# A nanobody against a bacterial nucleotidyltransferase domain, edit by edit

One phenylalanine stands out at this site: it sits in a target helix, and every CDR of the starting nanobody touches it. The target is a bacterial nucleotidyltransferase domain-containing protein, and the binder is a 117-residue VHH. All the structures and effects described here come from computer prediction, and none has been measured.

Target sequence: MVKTKTEIRSIIEDSIRYLRNKISISSAYLFGSYASGTAGAWSDIDLAVFSRDADKMKIEDKAKLASELRLRCHTEVELHIFPQRALKEARTTNFYGYILKTGKKVF

Starting binder: QVQLQESGGGLVQAGGSLRLSCAASGSTFGIIYMGWYRQAPGKQRELVAVIFKEDIHYADSVKGRFTISRDNAKNTVYLQMDSLRPEDTAVYYCNAFQRLLGYSEYWGQGTQVTVSS

A model of the two together, with the target as the first chain:
Amino acid sequence: MVKTKTEIRSIIEDSIRYLRNKISISSAYLFGSYASGTAGAWSDIDLAVFSRDADKMKIEDKAKLASELRLRCHTEVELHIFPQRALKEARTTNFYGYILKTGKKVF
Amino acid sequence: QVQLQESGGGLVQAGGSLRLSCAASGSTFGIIYMGWYRQAPGKQRELVAVIFKEDIHYADSVKGRFTISRDNAKNTVYLQMDSLRPEDTAVYYCNAFQRLLGYSEYWGQGTQVTVSS
């Protein structure tokens, strides 16, 4: 079932509250189908998190955090962890720019 | 690694149509973002149309004239370009973003589209 805006806001708020206890968050964006209004019943909630800690984390630690978020908070969230410097590298010609242009800032 | 190969460029008269293809080959698992960018002489490269999963985004300058589509079985993205204008003249580049353990970005070599008046 497609989630309402209120449900999405609540899921995102819970997710950010959980994540802030684990990593620093410079900013976070909802992007993908829920940000654009094209979500279907099986759509993930794509949450991009830009963190000063991302470059210090092993890939396994990022995967573990994403799994923990799904298991402990919300299974619908697909977490994308990027380094904070990606905000400065965002351009109209790359994926970071796509996220910033089409997504919604949620932190 | 992923290789992107564009095809379908060429010379066409204004008002005409072209269809571009971009085939991804190699280790293509985890490609989550594909699309088209273009660069006219003396200008910066600009977004034309992209697909992220089921979500599609167009530049305002091409909306209603261009249609992007994707064949997941072939790892191929298409750009149908209708009602072409001289200002659409550019090198069109395919782009893909892959998520595995980390994130990787790939670019094709580009295909020339020339629209004559």

Numbering runs sequentially along each chain and follows no antibody scheme. The phenylalanine is target F95, which forms an aromatic patch with target Y98. Nearby, the target presents an acidic cluster (D44, D46, E78), a strand carrying H80 and F82, and a stretch rich in small polar residues from G32 to S43. Each variant is built on the best design so far and compared with it, and edits always refer to the binder.

## The CDR2 loop

Here is the call for V50N+F52Y: predicted binding is up. In CDR2, F52 lies against target F31, G32, D46, F95 and Y98. Tyrosine keeps all of that, and it adds hydrogen bonds to target D46 and H80, as suits a hydroxyl at the polar edge of an aromatic pocket.

Meanwhile, N50 only grazes target Y98, where valine rested against it, and binder H57 gains a hydrogen bond to target S36. The tyrosine is a tempting explanation, but this variant cannot divide the credit. Both edits are carried forward.

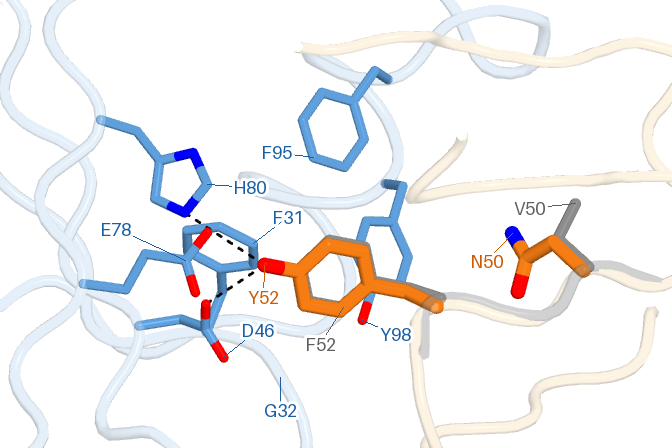
V50N+F52Y near target F31, G32, D46, H80, F95 and Y98, with old side chains in gray, new ones in orange and target residues in blue. Here and below, any dashes link polar atoms that lie close in one sampled model; a bond that most other predictions lack is treated as absent in the text.

With E54V, target binding is predicted to diminish. E54, in CDR2, lies against target S33 and hydrogen bonds to both S33 and S43. Valine is shorter, has no polar side-chain atoms and makes no lasting contact. Next door, binder K53 loses its salt bridge to target D44, although binder N50 settles closer to target Y98. The glutamate probably helps hold this turn against the serines, so it stays.

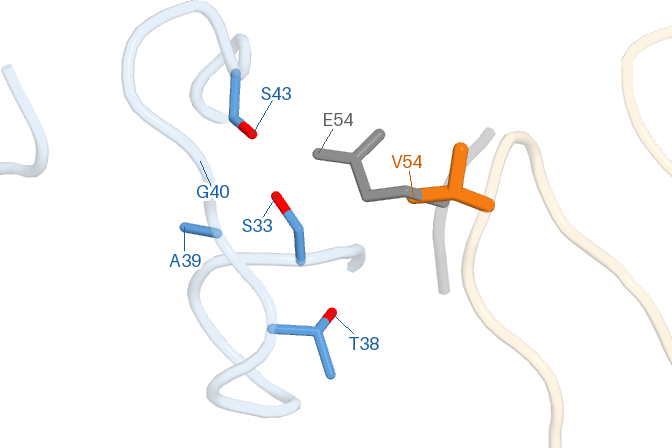
E54V beside target S33, T38, G40 and S43.

Once N50L is introduced, the modelled binder holds the target more loosely. Leucine makes real contact with target Y98, which the asparagine hardly reaches, and binder R99 gains a hydrogen bond to target H80. On paper both look like gains, so the contacts do not explain the result. N50 is retained.

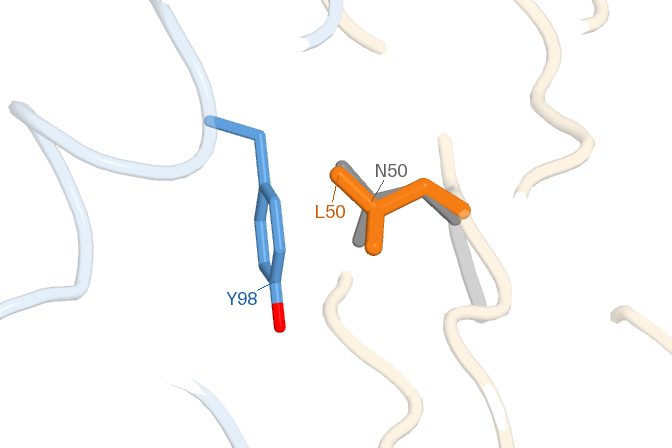
N50L next to target Y98.

Y52W+R99L appears severely detrimental to predicted binding. The variant has no reliable docked arrangement, so there are no new contacts to read. Before the edits, Y52 hydrogen bonds to target D46 and H80. R99, in CDR3, forms a salt bridge with target E78, hydrogen bonds to the backbone of L79 and leans on H80.

Tryptophan is bulkier than tyrosine and lacks its hydroxyl, while leucine can replace neither of arginine's polar interactions. Either edit could be responsible, or both, and neither is kept.

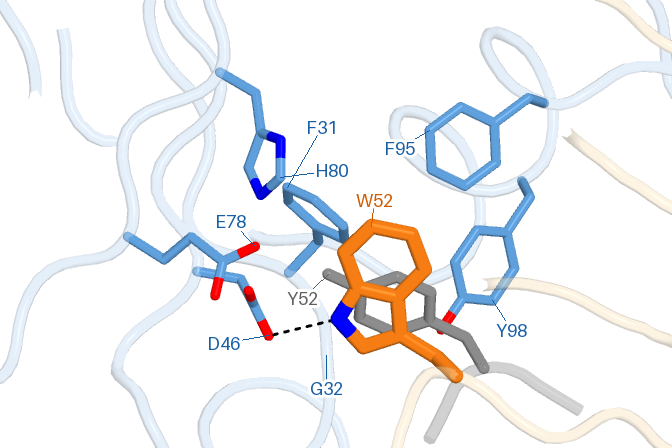
The Y52W edit of Y52W+R99L, with target F31, G32, D46, E78, H80, F95 and Y98.

## CDR1 and the edges of the site

For Y33F, predicted binding improves over the best design so far. This CDR1 residue rests on target F95 and Y98 both before and after, so the contacts offer no explanation. The tyrosine hydroxyl has no hydrogen bond to the target, and removing it may spare the cost of burying a polar group against aromatic rings. F33 is carried forward.

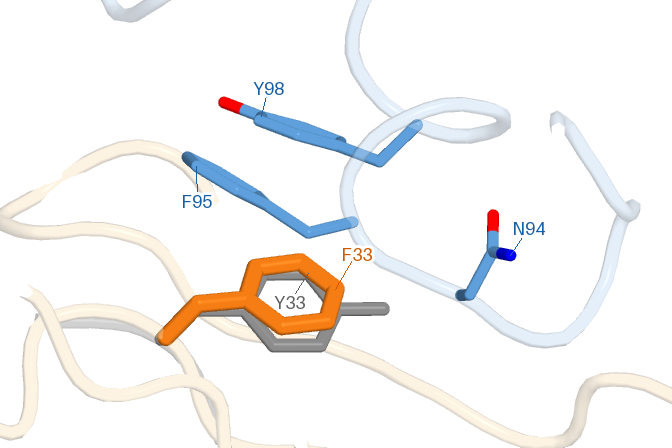
Y33F against target N94, F95 and Y98.

The call for H57Y is that predicted binding is sharply down. H57, at the end of CDR2, hydrogen bonds to target S36 and touches Y98 and T102. Tyrosine keeps the packing but loses the hydrogen bond.

The effect also spreads along the loop. Binder E54 lets go of target S33 and S43, while binder D55 gains a hydrogen bond to target T38 and binder N50 moves against target Y98. The larger ring seems to shift how CDR2 sits, and the histidine stays.

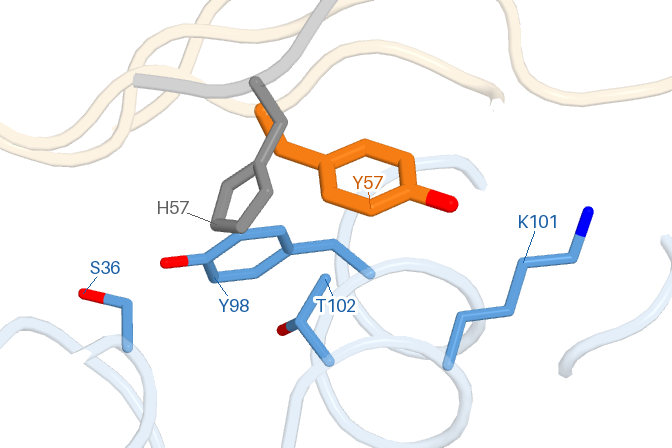
H57Y among target S36, Y98, K101 and T102.

With L101G, target binding is enhanced in the prediction. The CDR3 leucine touches target I59, whereas glycine only brushes target I59 and K62. Losing a hydrophobic contact would normally be a cost, so the contacts do not account for this. Glycine allows backbone angles that other residues find difficult, which may let CDR3 settle more comfortably. G101 joins the best design so far.

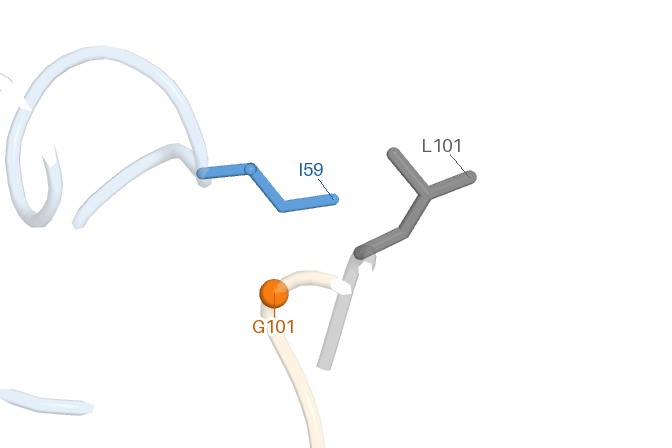
L101G near target I59.

## CDR2 and its polar partners

Once Y52R is made, the binder is expected to hold the target far more loosely, and no dependable complex emerges. Arginine might seem a natural partner for the acidic cluster. However, it gives up the ring that fits against target F31, G32, F95 and Y98, along with the hydroxyl that reaches D46 and H80. This pocket probably needs a particular ring shape more than an extra charge, a reading that also fits the tryptophan variant. Y52 remains.

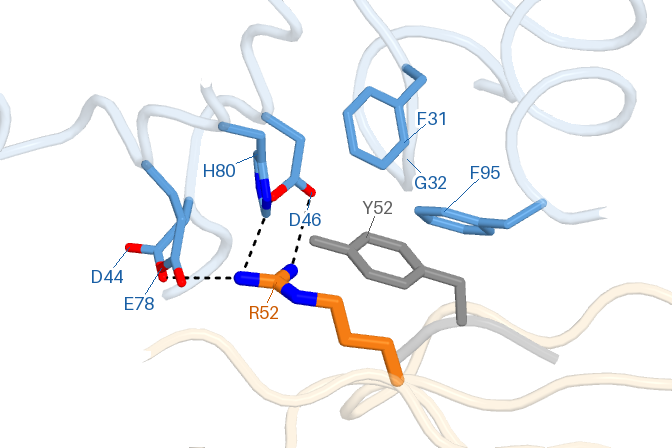
Y52R with target F31, G32, D44, D46, E78, H80 and F95.

H57Y, now made in the design carrying G101, appears strongly detrimental to computed binding. This time the tyrosine lies against target K101 and T102, giving up both the Y98 contact and the S36 hydrogen bond. Binder D55 picks up hydrogen bonds to target T38 and the S33 backbone, while binder E54 again loses target S33 and S43.

The ring's placement differs between the two H57Y variants, but the lost polar contacts recur. That supports the idea that a compact histidine keeps the loop in register, and H57 is kept.

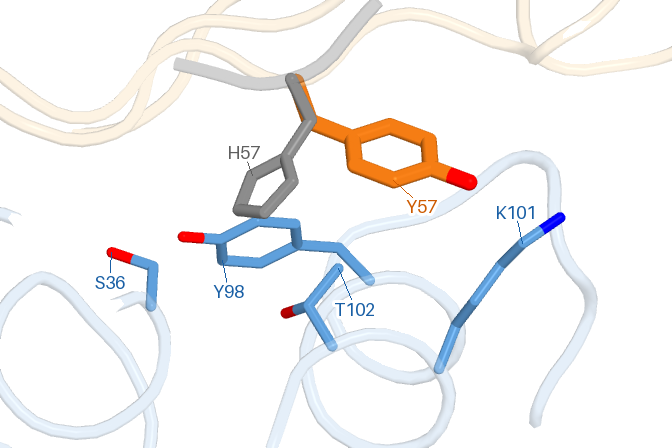
H57Y in the G101 background, beside target S36, Y98, K101 and T102.

For N50V, predicted binding deteriorates relative to the best design so far. Restoring the starting valine restores its contact with target Y98, but binder H57 loses the hydrogen bond to target S36 that appeared in the first variant. This isolates position 50 and shows that asparagine contributes, at least in the present background.

Valine and leucine both touch target Y98 more and both fare worse. Asparagine may therefore act indirectly, by supporting the shape of CDR2 or leaving room for its neighbours. It stays in place.

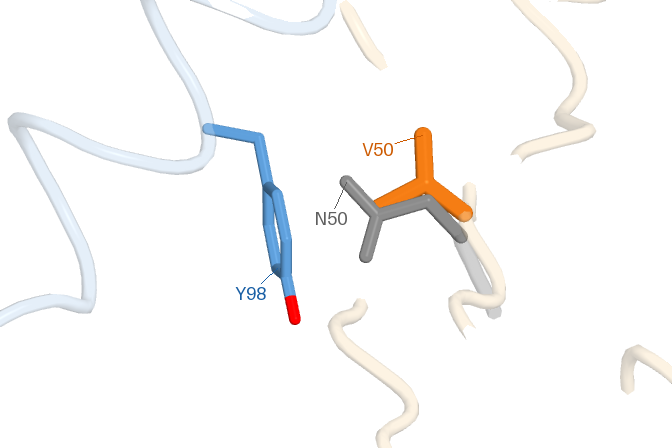
N50V next to target Y98.

The call for D55R is a steep fall in predicted binding. D55 sits in CDR2, close against target G32 and S33, and hydrogen bonds to target S36 and Y98. With arginine there, the complex cannot be placed with any confidence. A short carboxylate is well suited to accepting hydrogen bonds from hydroxyls at close range. Arginine is long and mainly a donor, so it probably suits neither the space nor the partners. D55 is retained.

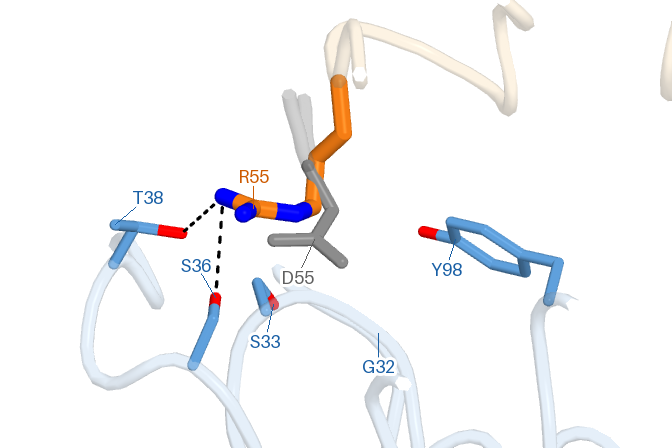
D55R among target G32, S33, S36, T38 and Y98.

## The aromatic and acidic patches

With Y103T, modelled binding to the target is greatly diminished. Y103, in CDR3, hydrogen bonds to target H80 and lies against F82. Threonine also carries a hydroxyl, but on a much shorter side chain, and it is left with only a faint contact to F82. Across the interface, binder D55 loses its contact with target S33, and binder H57 its hydrogen bond to target S36. The reach and flat surface of the ring both seem to matter, so Y103 stays.

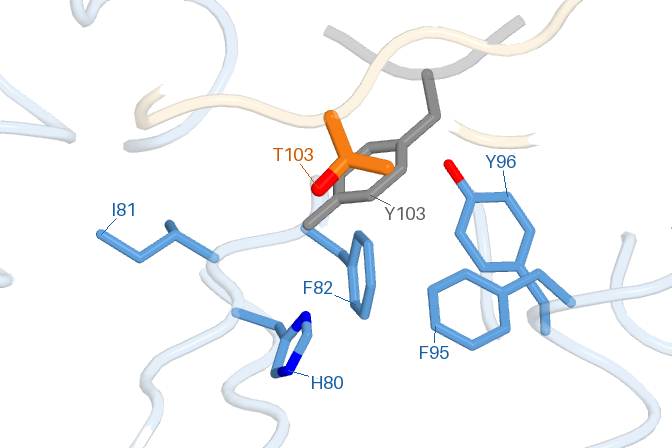
Y103T near target H80, I81, F82, F95 and Y96.

Once F33M+K53Y is introduced, the binder is predicted to grip the target much more loosely. Methionine in CDR1 still contacts target F95 and Y98, as phenylalanine does. In CDR2, K53 forms salt bridges with target D44, D46 and E78, whereas tyrosine finds no stable partner. Binder Y52 also loses its hydrogen bond to target H80.

Removing the positive charge from the acidic cluster is the likelier cause, but a cost from methionine cannot be excluded. Neither edit is carried forward.

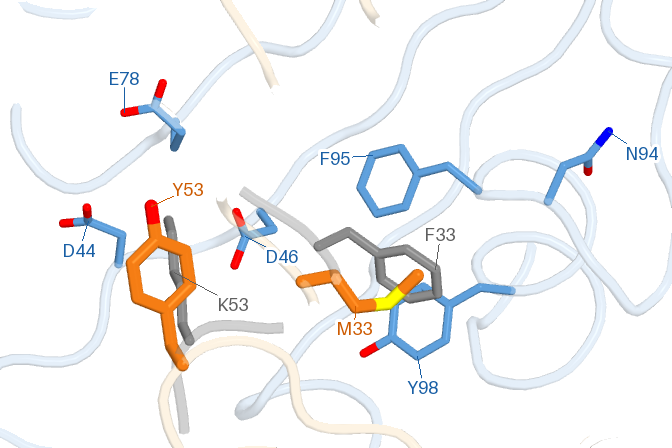
F33M+K53Y with target D44, D46, E78, N94, F95 and Y98.

F97Y appears detrimental to predicted binding. This CDR3 ring touches target N94 and F95 either way, and the added hydroxyl finds no hydrogen bond on the target. Over in CDR2, binder E54 loses its hold on target S33 and S43. An unpaired hydroxyl may nudge the whole binder, though the local contacts do not show how. The edit is dropped.

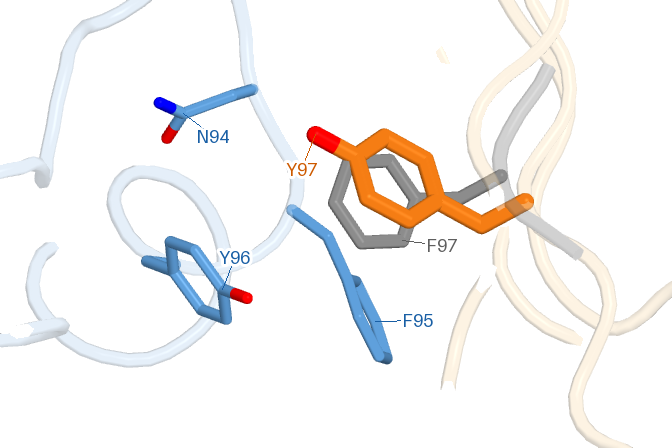
F97Y beside target N94, F95 and Y96.

For F97W, predicted binding improves over the best design so far. Tryptophan keeps the contacts with target N94 and F95 and extends to Y96. Taken with the tyrosine result, this suggests that the spot rewards a broader aromatic surface but has no use for a hydroxyl at the tip. W97 is carried forward.

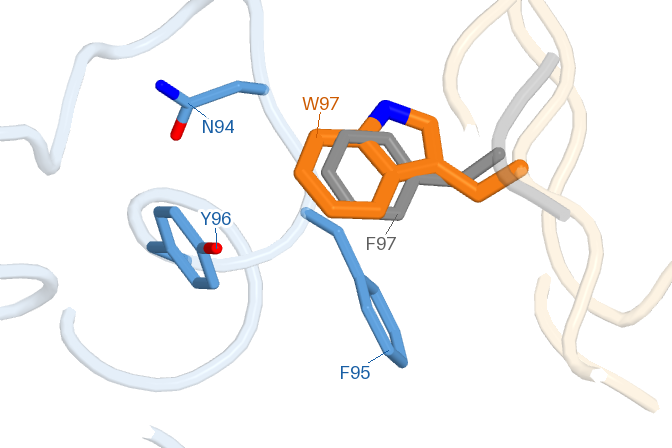
F97W against target N94, F95 and Y96.

Here is the call for Y103Q: predicted binding is far down. In the design carrying W97, binder Y103 hydrogen bonds to target H80 and lies against both F82 and F95. Glutamine can form hydrogen bonds in principle, yet it keeps no persistent contact here. Binder R99 also comes away from target H80, and binder H57 loses target S36. As with threonine, a polar group without the ring seems insufficient, and the tyrosine is kept.

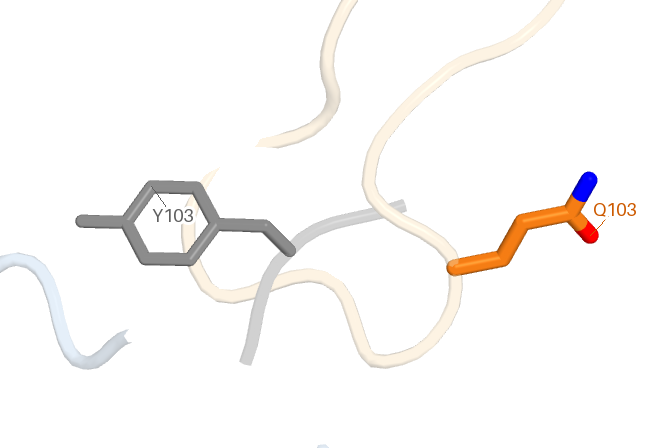
Y103Q, with the old binder laid onto the new pose and no target residue close enough to be drawn.

## The whole interface

The best design overall carries Y33F+V50N+F52Y+F97W+L101G. Its predicted binding is far better than that of the starting nanobody, and its interface is modelled with confidence.

Final binder: QVQLQESGGGLVQAGGSLRLSCAASGSTFGIIFMGWYRQAPGKQRELVANIYKEDIHYADSVKGRFTISRDNAKNTVYLQMDSLRPEDTAVYYCNAWQRLGGYSEYWGQGTQVTVSS

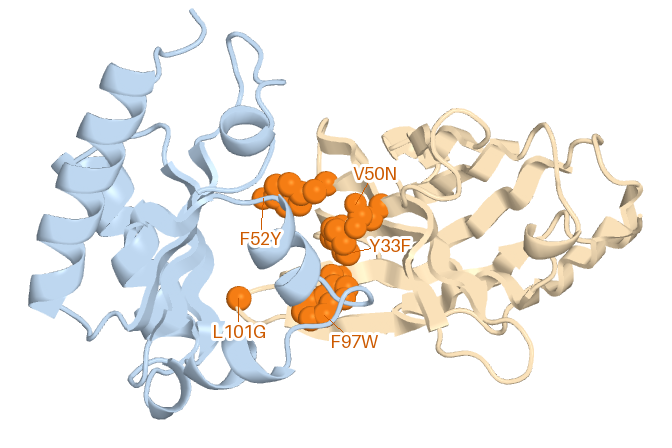
The final complex, with the target in pale blue, the binder in pale orange and the side chains that differ from the start as orange spheres.

The predictions favor a set of aromatic rings around target F95, each matched to its surroundings. Binder position 33 does better with phenylalanine than tyrosine, and position 97 does best with tryptophan. Tyrosine suits positions 52 and 103, where the hydroxyl has a partner: target D46 and H80 for the first, and H80 for the second. Binder I32 also touches target F95, and framework Y37 and R45 touch target T93, but none of these is tested.

Around the rings, the predictions favor keeping the polar network. Binder E54, D55 and H57 supply hydrogen bonds to target S33, S43, S36 and Y98. Binder K53 and R99 supply positive charge to the acidic cluster, although each is only changed alongside another edit. Asparagine at binder position 50 and glycine at 101 are preferred even though they hardly touch the target.

The modelled results argue against hydrophobic residues at binder positions 50 and 54, arginine at 52 or 55, tyrosine at 33, 57 or 97, and trading the ring at 103 for a smaller polar side chain. Several of these edits also disturb contacts elsewhere, so judge each change by what happens across the whole interface.